Fitting a minibinder to a Bacillales resolvase

The target was a resolvase from Bacillales, possibly a single domain of it: MIIGYMRPYEGDINCKNQELSLQKIPCDTIIKEEHGSAKKRVQLANLIDSLLANDQLVVKRFFTLADSTRHLLELLEAIQEKGAYVQFLDEDIDTSSSTGKVFIHTVKHLLDFQSNVISERTKQGVSRAKKKGISTGRPRKPDENVKKAIEMYQSKNYTLAGIKEKTGISKSTLYRYLEG

The starting design was a 65-residue minibinder: MSLQEQFALYFSAKKNASPSQREELEKKMQEVEELVEQGRVEEAYEQFSKLIDLAFKYALEAAAQ

Co-folded model of the target and the binder:
Amino acid sequence: MIIGYMRPYEGDINCKNQELSLQKIPCDTIIKEEHGSAKKRVQLANLIDSLLANDQLVVKRFFTLADSTRHLLELLEAIQEKGAYVQFLDEDIDTSSSTGKVFIHTVKHLLDFQSNVISERTKQGVSRAKKKGISTGRPRKPDENVKKAIEMYQSKNYTLAGIKEKTGISKSTLYRYLEG
Amino acid sequence: MSLQEQFALYFSAKKNASPSQREELEKKMQEVEELVEQGRVEEAYEQFSKLIDLAFKYALEAAAQ
């Protein structure tokens, strides 16, 4: 079967963009989560448990499926254990292809290396508690600070750290606006 | 920035890039993939970080147009 999956997420809360992308695919069924919560995704969990060999899951992008790289890899492994595949439309990645398999292999090894580097910095006394106290009310649409941060970066007069200090806009926030 | 976010940036930058910029990004990603296949993961990570900086630059240039 070809199974489309949608969930509300930052940048597509009503799933409109996901629906438009999936209409171009001959899906046998489309499953939609009701909530964009970071909590458990009941429909996705049920879908993965029911996958049969050679089923194809289709999603618009990586963030439709997972909010973290580790979660993405865990889901990809679970799908592969069923003998099924997943296609990411925006990234043009299909896990049934050799290119898709190379991509997953690369992500896994880069993640493992990154995790080792982070672990060593933690041994150097980098405080984790400082990150836990931060409330994240991130803007979803462009605002004056984001536009200013882009302008500052393009001037080549500021570092990303200097831009964050002046505007409050992090590198990750800039990346998200460039995606949308 | 998470690796998922970095990969998403790479694909978005590629999508919006000129043909020559897209070819450059793809060639550099292939080099990263080849290094991983050879077990040279630290070198792959370093080259991946440089590739993501380049992708970020191209994404900002595209957004400025």

The site was largely helical, with a hydrophobic surface that included target Phe62, Phe63, Phe103, Val107, Leu110 and Phe113, alongside polar residues such as Thr69, Glu91 and Gln114. Each candidate was made from the best design so far, the current lead, and compared with it. All structures and binding changes were computed, not measured in a lab.

The first candidate, p.Phe11Glu, replaced a ring on the binder's first helix that rested against target Phe62, Glu91, Ile93 and Phe103. Versus the starting design, it was predicted to bind far worse. No reliable pose emerged, plausibly because a negative charge sat poorly among hydrophobic side chains and next to another glutamate.

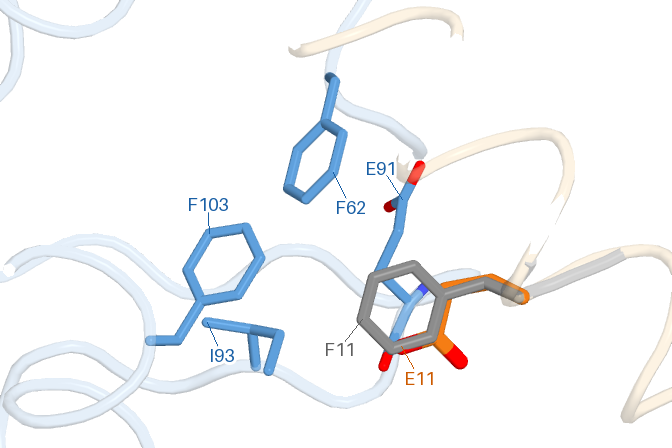
The p.Phe11Glu substitution is overlaid on the earlier pose, with the old side chain gray, the new one orange, and target Phe62, Glu91, Ile93 and Phe103 blue. Only one of the repeated predictions is pictured each time, with dashes for its possible hydrogen bonds; the text follows the consensus of the predictions, so the two can differ.

Next, p.Phe11Arg put the opposite charge among the same neighbors. Predicted affinity dropped steeply, and again the binder could not be placed with confidence. Any attraction to target Glu91 apparently failed to make up for the missing ring.

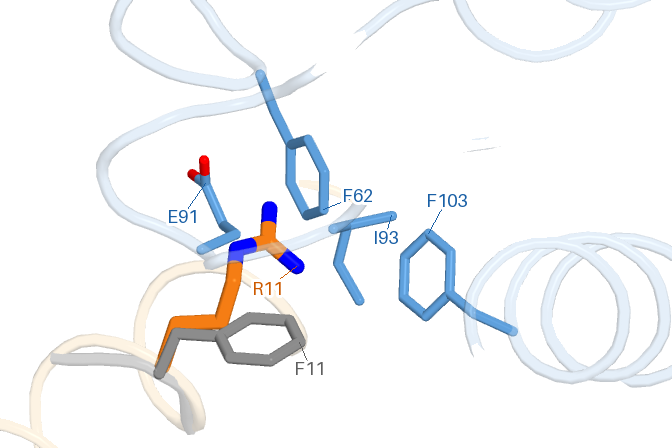
The p.Phe11Arg substitution is overlaid on the earlier pose beside target Phe62, Glu91, Ile93 and Phe103.

With p.Phe11Met, that ring gave way to a flexible, uncharged side chain. Once it was introduced, the modelled interaction weakened, though less than with either charge. Methionine still touched target Phe62, Glu91 and Phe103 but missed Ile93, suggesting that shape mattered as well as hydrophobicity.

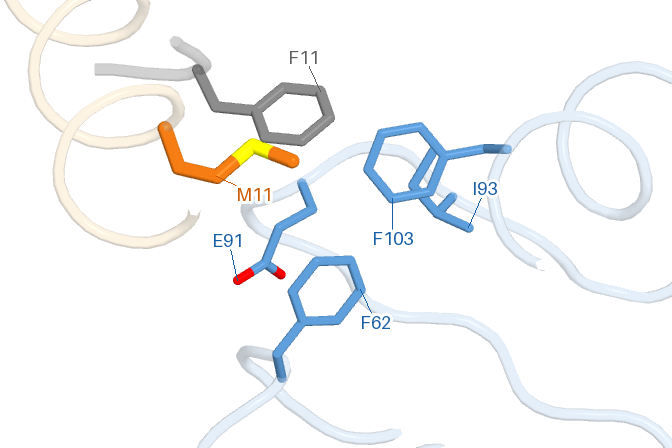
The p.Phe11Met substitution is shown with target Phe62, Glu91, Ile93 and Phe103.

One helical turn away, p.Phe7Ala removed a ring that lay against target Phe103, Val107 and Leu110. Its predicted affinity trailed the current lead's by a wide margin. There was no dependable pose, and a methyl group was probably too small to cover this hydrophobic patch.

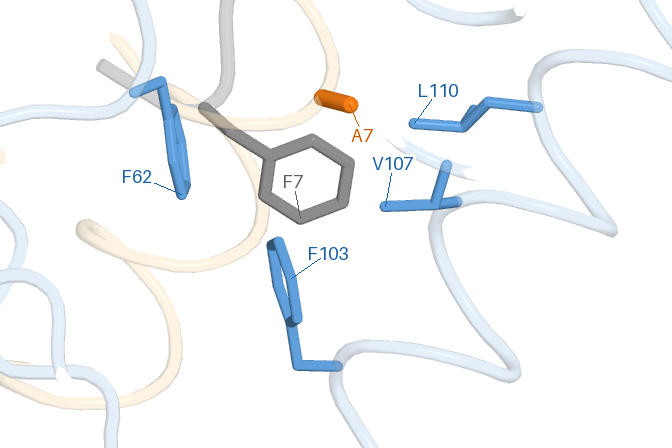
The p.Phe7Ala substitution is shown with target Phe62, Phe103, Val107 and Leu110.

On the binder's second helix, p.Val32Asn changed a residue that only grazed target Thr106 and Leu110. The prediction was strongly unfavorable. Asparagine still brushed Thr106, but the binder shifted, and despite new contacts elsewhere, its Glu33 and Val36 lost their packing against that threonine. Valine may have helped seat the helix in a way that polar asparagine could not.

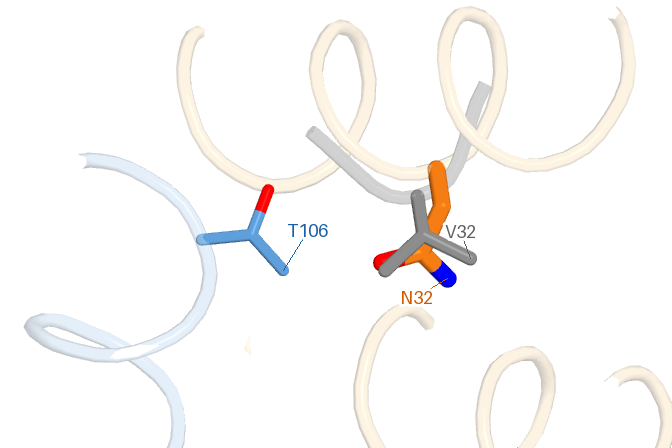
The p.Val32Asn substitution is shown near target Thr106, with the old binder overlaid on the new pose.

Back on the first helix, p.Glu5Ile replaced a glutamate that touched target Phe63 and formed a salt bridge with Arg176. The candidate was predicted to bind about as well as the current lead, still the starting design, and was not kept. Isoleucine made no steady target contact, so the salt bridge seemed to contribute little.

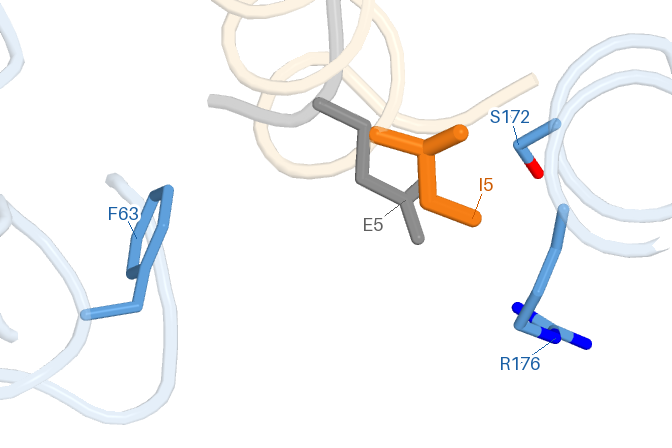
The p.Glu5Ile substitution is shown with target Phe63, Ser172 and Arg176.

Beside it, p.Gln4Leu replaced a glutamine that lay against target Phe63, Ser68 and Thr69 and hydrogen-bonded to the backbone of Ala66, Ser68 and Thr69. Predicted affinity rose, and this candidate became the current lead. Leucine gave up the side-chain hydrogen bonds but kept the packing and its own backbone bond to Thr69, while also reaching target Phe62. Burying a polar group means stripping away its water, so hydrophobic contact may have been the better bargain.

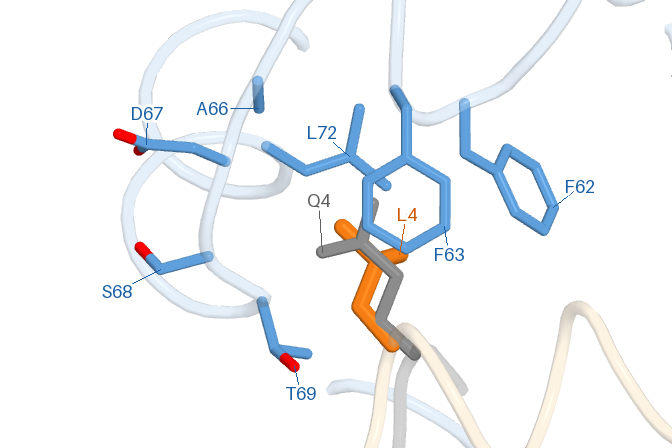
The p.Gln4Leu substitution is shown with target Phe62, Phe63, Ala66, Ser68, Thr69 and Leu72.

With Leu4 carried forward, p.Phe56Met altered a third-helix ring that touched target Leu160, Leu174, Tyr175 and Leu178. The modelled interaction stayed about as strong, and the current lead stood. Methionine met target Lys147 in a shifted pose, while binder Asp53 lost its salt bridge to target Lys171 and contacts with target Tyr153 and Tyr175 disappeared. That part of the interface looked dispensable.

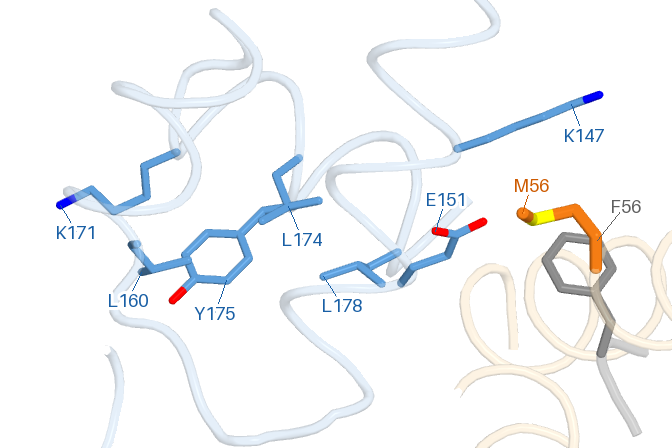
The p.Phe56Met substitution is shown with target Lys147, Leu160, Leu174, Tyr175 and Leu178.

The p.Phe7Arg candidate revisited a ring that now touched target Phe103 and Val107. Its expected affinity fell far short of the current lead's, and no trustworthy pose was found. Taken with the alanine result, this suggested that the position needed both bulk and hydrophobic character.

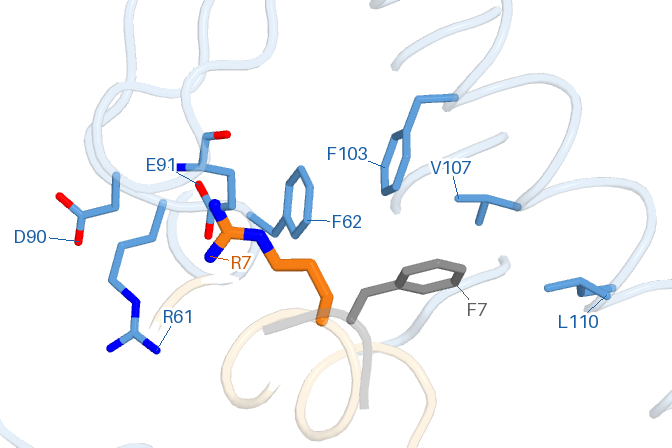
The p.Phe7Arg substitution is overlaid on the earlier pose near target Phe62, Glu91, Phe103, Val107 and Leu110.

Then p.Glu23Ala shortened a second-helix residue that had no lasting contact with the target. It had essentially no predicted effect and was not retained. Alanine made no steady contact either, as would be expected outside the interface.

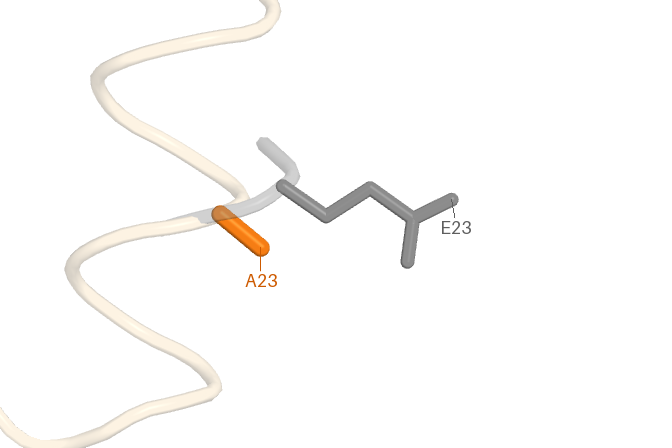
The p.Glu23Ala substitution is shown with no target residue close enough to draw.

The p.Phe11Tyr substitution added a hydroxyl to the ring lying against target Phe62, Glu91, Ile93 and Phe103. This candidate was predicted to bind better than the current lead and took its place. Tyrosine kept the same neighbors. Elsewhere, binder Leu4 traded target Ser68 for Leu72, binder Phe7 regained target Leu110, and binder Ala8 met target Phe62. The first helix may have settled more snugly, although no specific contact explained the hydroxyl's role.

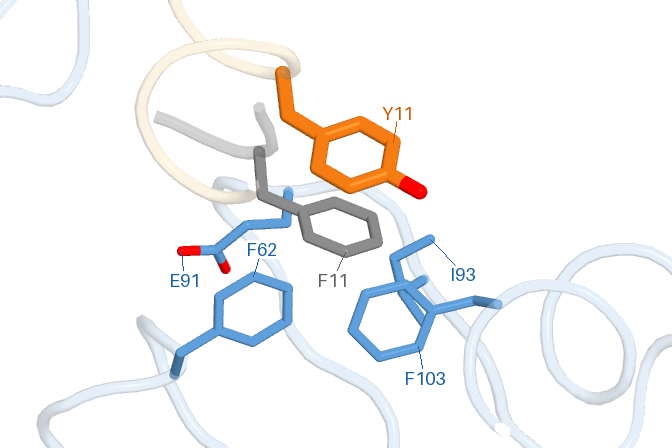
The p.Phe11Tyr substitution is shown with target Phe62, Glu91, Ile93 and Phe103.

In the design carrying Leu4 and Tyr11, p.Leu4Glu changed the side chain touching target Phe62, Phe63, Thr69 and Leu72. Computed affinity went sharply down. In a shifted pose, glutamate touched target Ser68 and added hydrogen bonds to Thr69, but lost Phe62, Phe63 and Leu72. As with glutamine, polar bonds seemed a poor substitute for hydrophobic packing, and the charge probably raised the cost.

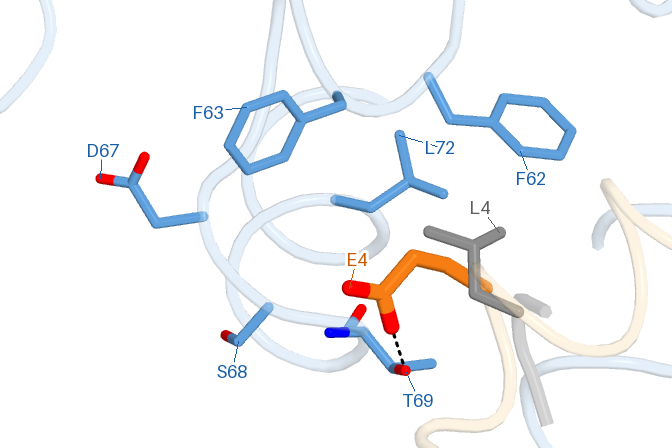
The p.Leu4Glu substitution is shown with target Phe62, Phe63, Ser68, Thr69 and Leu72.

The p.Phe56Met substitution then came up again, this time in a current lead whose Phe56 had no steady target contact. With methionine in place, predicted binding remained much the same, and the change was not kept. The pose moved, bringing Met56 to target Lys147 and binder Leu60 to target Ile150, while binder Leu3 left target Gln114 and binder Ala8 left target Phe62. These gains and losses may have been minor or may have cancelled out.

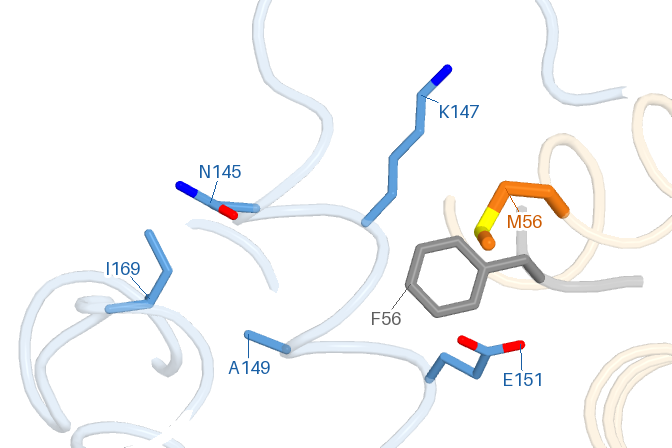
The p.Phe56Met substitution is shown with target Asn145, Lys147, Ala149, Glu151 and Ile169.

At the same unengaged position, p.Phe56Glu introduced a charge. Its predicted affinity roughly equalled that of the current lead, which stayed in place. Glutamate found no stable partner, the pose shifted, and binder Ala8 again lost target Phe62. Position 56 appeared tolerant of very different chemistry.

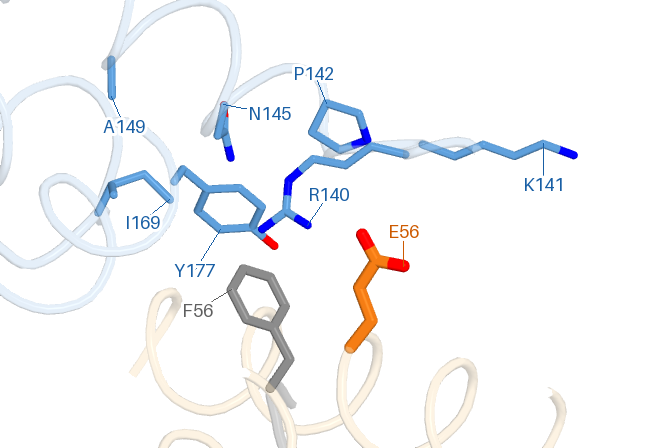
The p.Phe56Glu substitution is shown with target Arg140, Lys141, Asn145, Ile169 and Tyr177.

The p.Tyr11Asn candidate put a small amide where the ring met target Phe62, Glu91, Ile93 and Phe103. The exchange was predicted to be highly unfavorable. Asparagine reached only Glu91, and binder Ala8 lost target Phe62, suggesting that tyrosine's polar group was useful only together with its ring.

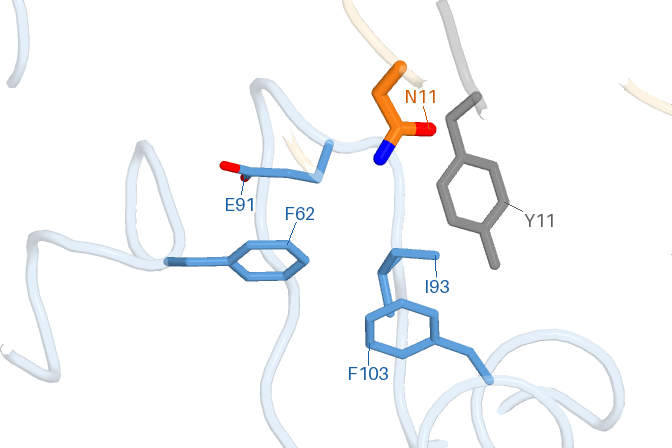
The p.Tyr11Asn substitution is shown with target Phe62, Glu91, Ile93 and Phe103.

The best design overall was p.Gln4Leu/p.Phe11Tyr, which had a confidently modelled interface and was predicted to bind far better than the start: MSLLEQFALYYSAKKNASPSQREELEKKMQEVEELVEQGRVEEAYEQFSKLIDLAFKYALEAAAQ

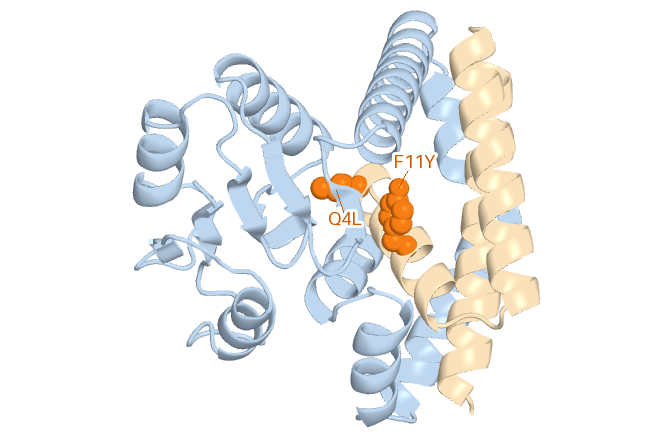
The final complex is shown with the target pale blue, the binder pale orange and the p.Gln4Leu/p.Phe11Tyr side chains as orange spheres.

Against this target, the predictions favored a first helix with well-fitted hydrophobic side chains. That meant leucine at binder position 4 against target Phe62, Phe63 and Leu72, phenylalanine at 7 against target Phe103, Val107 and Leu110, and an aromatic ring at 11, preferably tyrosine, against target Phe62, Glu91, Ile93 and Phe103. Binder Glu33, Val36, Val41, Glu42, Tyr45 and Phe48 covered the target stretch from Val102 to Gln114, though their preferences went untested. Binder positions 5, 23 and 56 tolerated the substitutions tried. The predictions argued against the charges tried at 4, 7 and 11, small side chains at 7 and 11, and a polar replacement for Val32, however slight its direct contact with the target.